Engineer: The target is a DUF2442 domain-containing protein from Sulfobacillus thermosulfidooxidans, possibly just one domain of it.

Target sequence: MIPTVVQVYAQQNYLIVQFDDGKIVRWDASALRQIGGVFTKLQDDRVFVEELTVLNGSVAWSRDFDPDHCIDLDPLRLYTEGEIINVTKEPDSE

Starting minibinder sequence: GIILEIQVTDENGNVVEYVSREFEAEPITAEEFRLGYKETKKAVKKALKSGKKPKTVSNRFRPVKQ

This is the structural model for those sequences.
């Protein structure tokens, strides 16, 4: 199963990511922010927070949704590595 | 507070729907996080109802800088 990201939010060094199956994970981006290379711009909190977006089902950092200058993350990696949390709907009976 | 931004763009790069809403909560609440997805779906539906052709859908939450 390959989940689709529908919402993301940055909280300090973490990404809070919601997927289309309703699962919400908290993924630690500290290592990502420290890798260097193309990821170096993520050390700037303005970039990390303000360019963070969901772009067609993937988490991305893109200034004007520009695919030529876009860092993105594999939704499956976020889904498998993230810590499952329930921000709002954990008691919702489905 | 927190700003929710939603942008729907057509194949030519034109923004055909844009939503910007500010919330007073200082960490995002669970209700507000879920609302982002609901508002995104509503924006896409509105674009389709208006005869527009969405191609790219984006959304983000960001804190309001004081």
């Amino acid at each position: 199963m390959i989940p689709t990201v529908v919402q993301v939010y940055a909280q300090q060094n973490y990404l809070i990511v919601q997927f289309d199956d309703g699962k919400i994970v908290r993924w630690d981006a500290s290592a990502l922010r420290q890798i260097g290379g193309v990821f170096t711009k993520l050390q700037d909190d303005r970039v990390f927070v303000e360019e963070l977006t969901v772009l067609n089902g993937s988490v991305a950092w893109s200034r004007d949704f520009d695919p030529d200058h876009c860092i993105d993350l594999d939704p499956l990696r976020l889904y498998t590595e993230g810590e499952i949390i329930n921000v709002t709907k954990e008691p919702d009976s489905e | 507070g927190i700003i929710l931004e939603i942008q729907v763009t057509d194949e030519n790069g034109n923004v055909v729907e844009y939503v910007s809403r500010e919330f007073e909560a200082e960490p995002i609440t669970a209700e507000e996080f879920r609302l982002g997805y609901k508002e995104t779906k509503k924006a896409v539906k509105k674009a389709l109802k208006s005869g527009k052709k969405p191609k790219t859908v984006s959304n983000r939450f960001r804190p309001v800088k004081q």

Analyst: Every structure and binding outcome here is computed rather than measured.

Engineer: Does the binder bind the target better with N59K and R62Y?

Analyst: No, it is predicted to bind worse. Binder N59, on the third strand, hydrogen bonds to target Q7 and the backbone of V6, T53 and V54, while binder R62 only grazes target E50. The variant has no reliable placement. A long lysine may fit asparagine's site poorly, but the two swaps can't be separated.

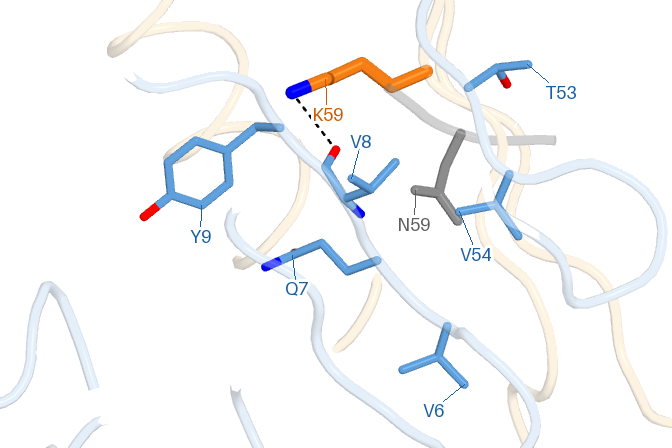
N59K is shown near target V6, Q7, T53 and V54, with the old side chain gray, the new one orange and target residues blue. Only one of the repeated predictions is pictured each time, with dashes for its possible hydrogen bonds; the description keeps to bonds found in a majority of the models.

Engineer: What is the expected outcome of Y37W with R60F?

Analyst: Probably diminished binding, with an uncertain pose. Binder Y37, in the helix, rests against target V6. Binder R60, on the third strand, hydrogen bonds to target E50's backbone and lies against T53 and F65. Phenylalanine can't make that bond, and tryptophan adds bulk, so either could contribute.

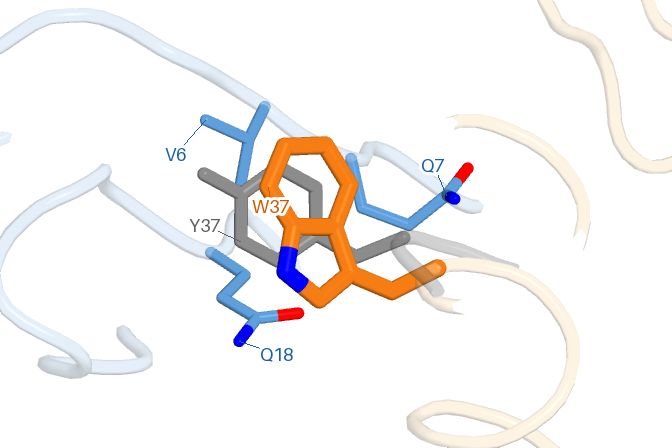
Y37W is laid onto the earlier design's pose beside target V6, Q7 and Q18.

Engineer: Do R34Q, R60L and F61M together weaken the interaction?

Analyst: Yes, the prediction is weaker, and the binder's position is unclear. Its helix residue R34 only brushes target T88 and K89, but F61, on the third strand, leans on target Q7 and Y9. Losing that ring or R60's hydrogen bonding seems likelier to matter.

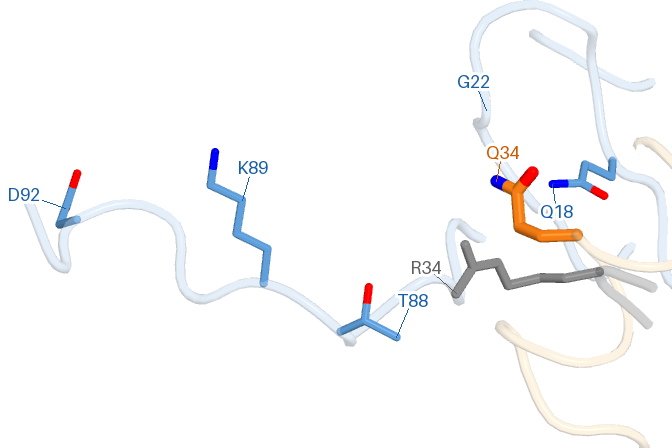
R34Q is shown with target Q18, G22, T88 and K89.

Engineer: How do F33A and P63Q affect affinity?

Analyst: Predicted affinity decreases. Binder F33 reaches from the helix to target Q7, I16, Q18 and I24, and binder P63, on the third strand, meets target V49. Both swaps give up nonpolar surface, a plausible cost, though there is no trustworthy pose to check.

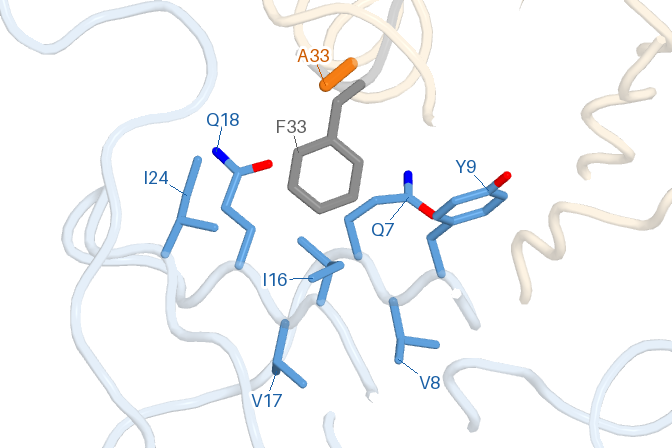
F33A is laid onto the earlier design's pose near target Q7, I16, Q18 and I24.

Engineer: I only have budget for improvements. Does Q7I with N59Y qualify?

Analyst: It doesn't; modelled binding goes down, and the docking is uncertain. The binder's own Q7, on its first strand, touches target F65, which isoleucine could in principle do too. I suspect the bulky tyrosine replacing N59's compact amide, but this pair can't establish that.

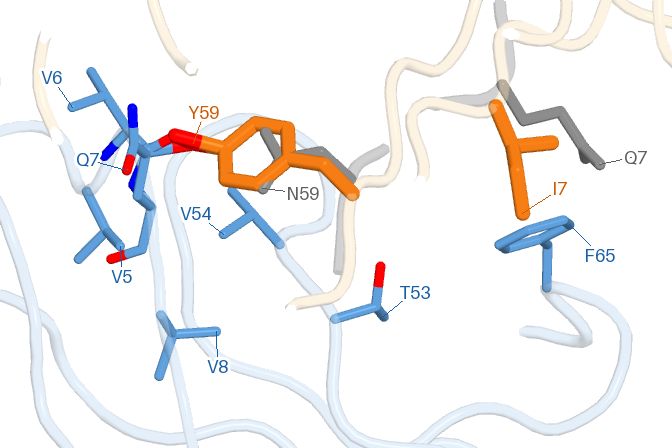
N59Y and Q7I are shown with target V6, Q7, V54 and F65.

Engineer: Is R60L alone predicted to improve on the best design so far?

Analyst: No, it is a step backward, with no dependable pose. Leucine might still cover target T53 and F65, but its side chain can't hydrogen bond to E50's backbone. Nonpolar contact alone appears insufficient here.

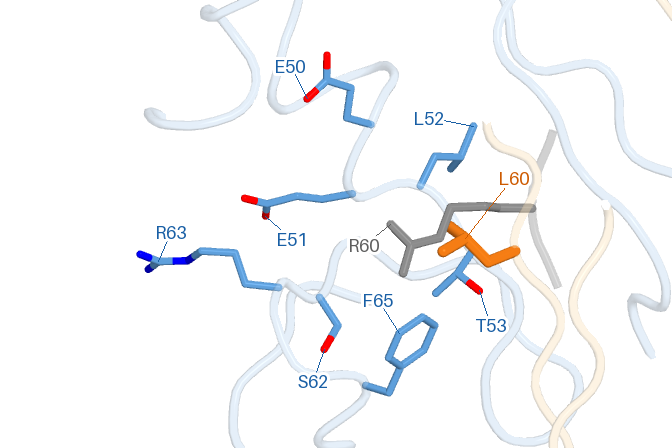
R60L is shown with target E50, T53 and F65.

Engineer: Does the binder do better with A30R and R60F?

Analyst: No, worse in the prediction, and its placement is unresolved. Binder A30, in the helix, sits against target V87, where arginine would be much larger. Losing R60's polar tip could account for the result, so this says little about position 30.

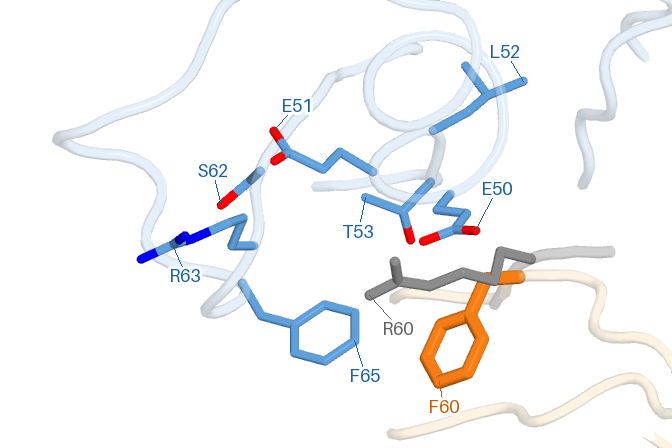
R60F is shown among target E50, T53, R63 and F65.

Engineer: What should I expect from A30E with V57I?

Analyst: Probably improved binding. Binder E30 gives up alanine's contact with target V87 and finds no steady partner. On the third strand, I57 keeps valine's backbone hydrogen bonds to target N56. Elsewhere, binder R60 gains bonds to the backbone of target S62 and R63, while binder F33 loses target I24. The benefit may be indirect, and neither swap can claim it alone. Both carry forward in the best design so far.

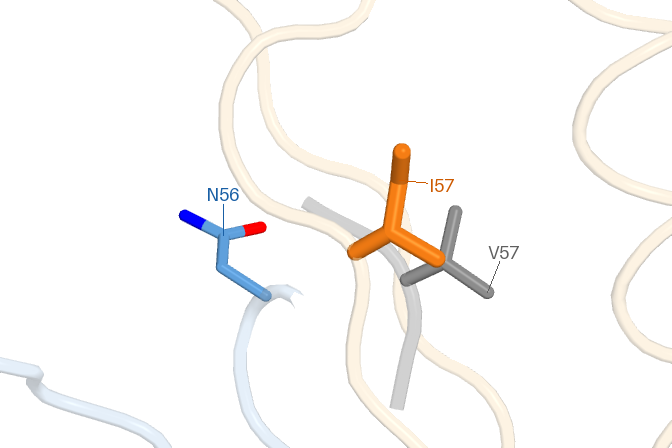
V57I is shown beside target N56.

Engineer: Do F33L and R60L weaken that design's interaction?

Analyst: Yes, it is predicted to weaken greatly, leaving no credible pose. Binder F33 now touches target Q7, V8, Y9 and Q18, and R60 bonds to the backbone of target S62 and R63. R60L already hurts on its own in the starting design, so F33L needn't be responsible.

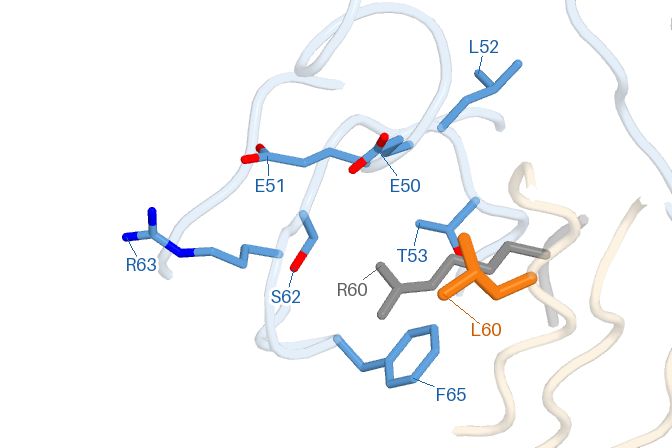
R60L is laid onto the earlier design's pose near target T53, S62, R63 and F65.

Engineer: What do F33Y, T40H and I57T do to affinity?

Analyst: Computed affinity falls sharply, and the arrangement is uncertain. Tyrosine adds a hydroxyl where binder F33 meets the target's strands. Histidine enlarges helix residue T40, which only skims target Q7. Threonine makes position 57 more polar, though its backbone could still bond to target N56. The contacts don't single out a cause.

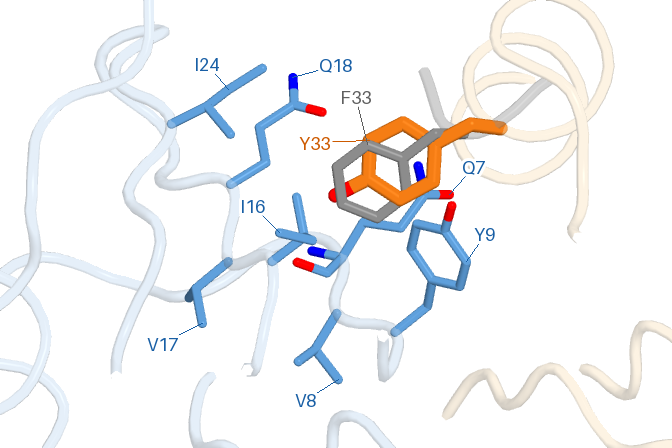
F33Y is shown with target Q7, V8, Y9 and Q18.

Engineer: Does R62M earn a place in my budget?

Analyst: It doesn't; predicted binding goes down. Methionine, like arginine, makes only glancing contact with target E50, but binder R60 loses its bond to target R63's backbone. The positive charge may help near that glutamate, or the arginine may help position its neighbors.

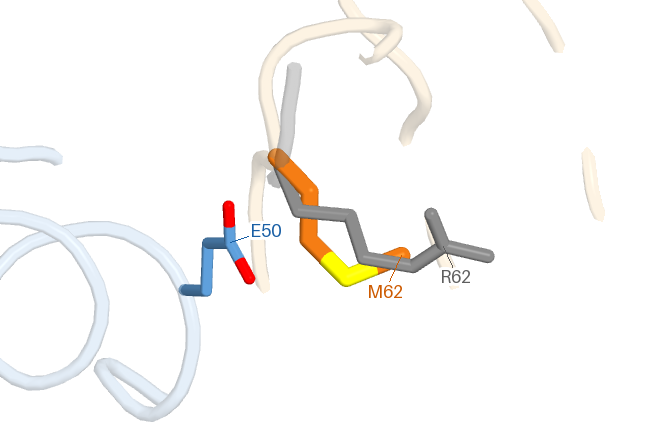
R62M is shown beside target E50.

Engineer: Is F61N predicted to beat the best design so far?

Analyst: Yes, it is an improvement and carries forward. Binder F61 simply rests on target Q7, whereas asparagine hydrogen bonds to Q7 and to V8's backbone. That suggests this target strand prefers a polar partner to a ring. In the binder's helix, E30 gains contact with target I24, and F33 with V17 and I24. Binder N59 loses its backbone bond to target T53, and R60 its packing there.

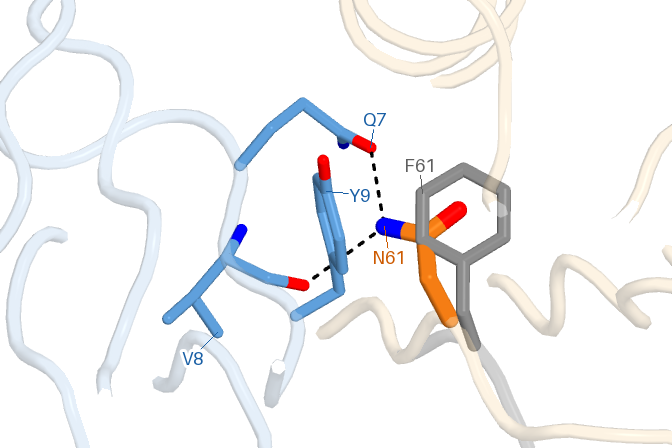
F61N is shown with target Q7, V8 and Y9.

Engineer: Is binding better with Q7K and N59D?

Analyst: No, it is predicted to be far worse, with no settled pose. Lysine adds charge where binder Q7 meets target F65. Aspartate keeps N59's shape but can't donate a side-chain hydrogen bond, which may matter beside target V6 and Q7. Still, neither swap is isolated.

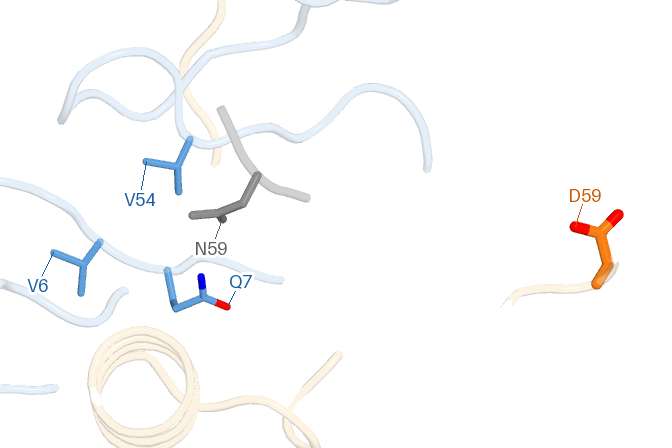
N59D is laid onto the earlier design's pose near target V6, Q7 and V54.

Engineer: What is the likely outcome of R60H?

Analyst: Probably much diminished binding, and the pose is doubtful. Binder R60 now hydrogen bonds to target T53 and the backbone of E50 and S62, while lying against L52 and F65. Histidine is shorter and mostly neutral, so it presumably can't bridge those sites.

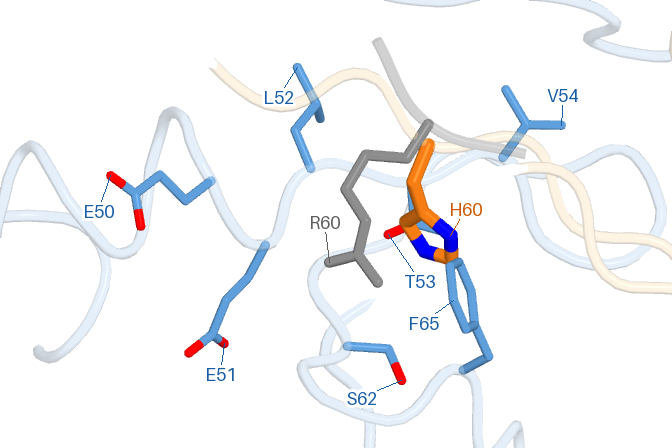
R60H is laid onto the earlier design's pose near target E50, L52, T53, S62 and F65.

Engineer: Do L4S and R34K weaken the interaction?

Analyst: Yes, severely in the prediction, which gives no firm placement. Binder L4, on the first strand, only brushes target Q7, and R34 is marginal against Q18, G22 and T88. Those contacts don't explain the drop. Perhaps serine undermines the binder's own core.

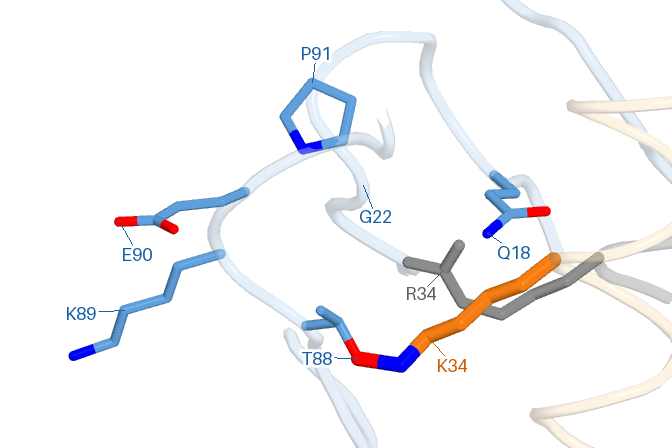
R34K is shown with target Q18, G22, T88 and K89.

Engineer: How does R60Q affect affinity?

Analyst: Expected affinity decreases steeply, again without a reliable pose. Glutamine can donate hydrogen bonds, but lacks arginine's reach and charge. Together with leucine and histidine, it suggests that the target's backbone around E50 and S62 needs arginine's long, many-pronged donor.

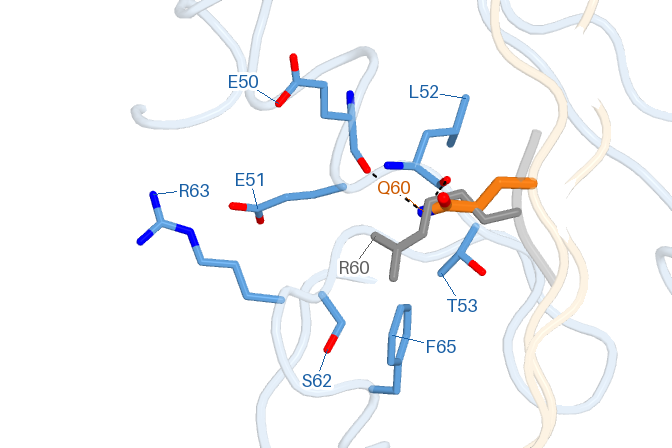
R60Q is shown with target E50, T53, S62 and F65.

Engineer: Do P27E, F33L and S58A together qualify for my budget?

Analyst: They qualify; modelled binding goes up, and all carry forward. In a binder loop, E27 keeps proline's faint contact with target Q11 and also brushes Y9. L33 retains target Q7 and I24 but gives up V8, Y9, I16, V17 and Q18. On the third strand, A58 meets target F65 as serine does, and a methyl may suit that ring better than a hydroxyl. Credit can't be assigned, but position 33 evidently doesn't require an aromatic.

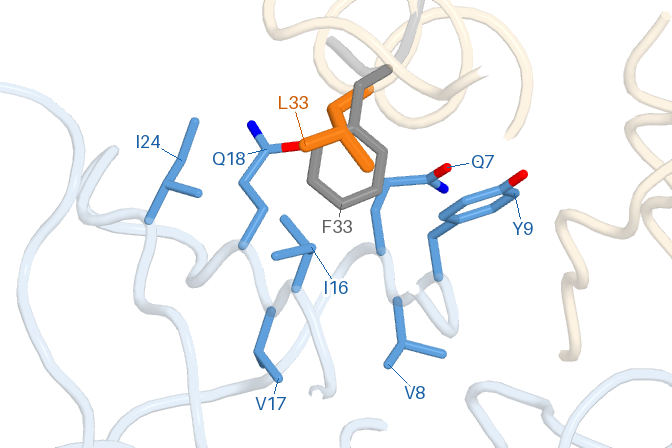
F33L is shown with target Q7, Y9, I16, Q18 and I24.

Engineer: Are T56I and K65S predicted to improve on the best design so far?

Analyst: Yes, an improvement, and both are kept. Binder T56, on the third strand, hardly reaches target L55 and N56, while isoleucine settles against P67. Binder K65, in a loop, sits close to the similarly charged target R46; serine removes that charge and lightly touches E50. Added nonpolar contact and reduced repulsion could both help.

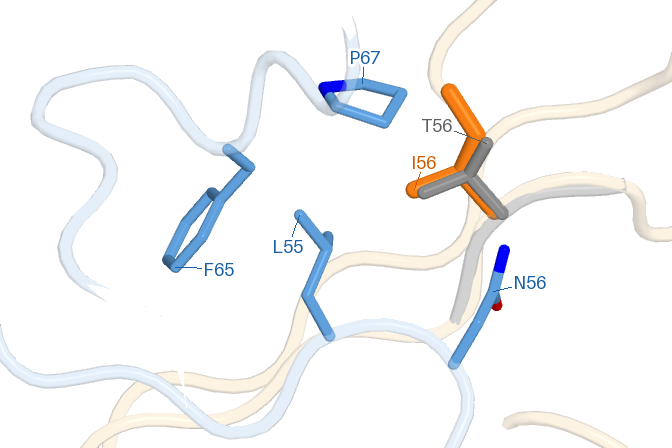
T56I is shown with target L55, N56, F65 and P67.

Engineer: Does the binder bind better with E30P, I57V and N61F?

Analyst: No, the prediction is far worse. Binder P30 leaves glutamate's contact with target I24 and only grazes N86 and T88. V57 keeps the backbone bonds to target N56. F61 rests on target Q7 but lacks asparagine's bonds to Q7 and V8. Binder R60 regains packing with target T53, while binder I2 loses target Y9 and Y37 loses D20. Undoing the helpful F61N probably contributes, though proline could also disturb the helix.

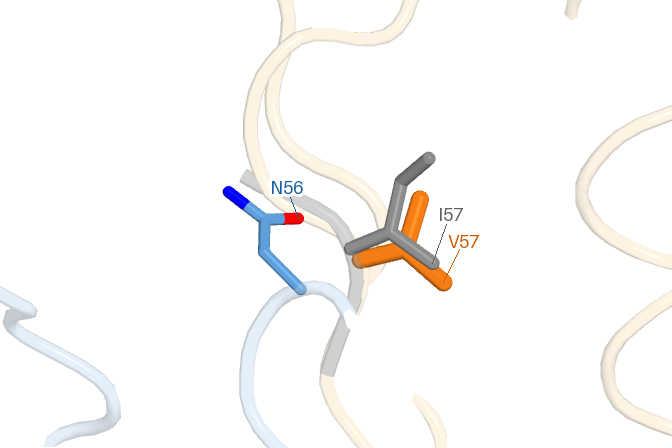
I57V is shown beside target N56.

Engineer: Which design is best overall?

Analyst: The candidate carrying P27E, A30E, F33L, T56I, V57I, S58A, F61N and K65S. It is predicted to bind far better than the start, with a confidently modelled interface.

Its sequence: GIILEIQVTDENGNVVEYVSREFEAEEITEEELRLGYKETKKAVKKALKSGKKPKIIANRNRPVSQ

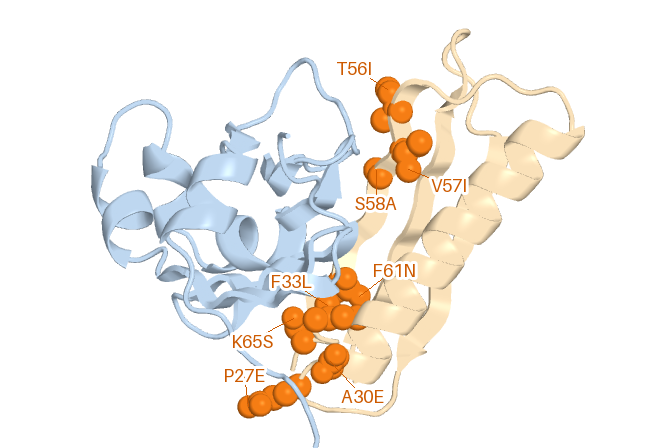
The whole final complex shows the target in pale blue, the binder in pale orange and side chains that differ from the start as orange spheres.

Engineer: What does this target want from a binder?

Analyst: The predictions favor a third strand that hydrogen bonds through its backbone to target V54 and N56, with polar side chains at binder positions 59 to 61. N59 and N61 supply compact amides for target Q7 and the backbone of V6 and V8. R60 reaches target T53 and the backbone of E50, S62 and R63. Support is most direct for R60 and N61, since N59 only changes alongside other residues.

Around these, the favored design has modest nonpolar side chains: binder I56 against target P67, A58 against F65, P63 against V49, I2 and I28 against Y9, and L33 against Q7 and I24. Binder Y37 covers target V6 and D20.

The predictions argue against replacing R60, putting phenylalanine at 61 or trading R62 for methionine. More tentatively, they discourage changing N59 or placing positive charge near target R46.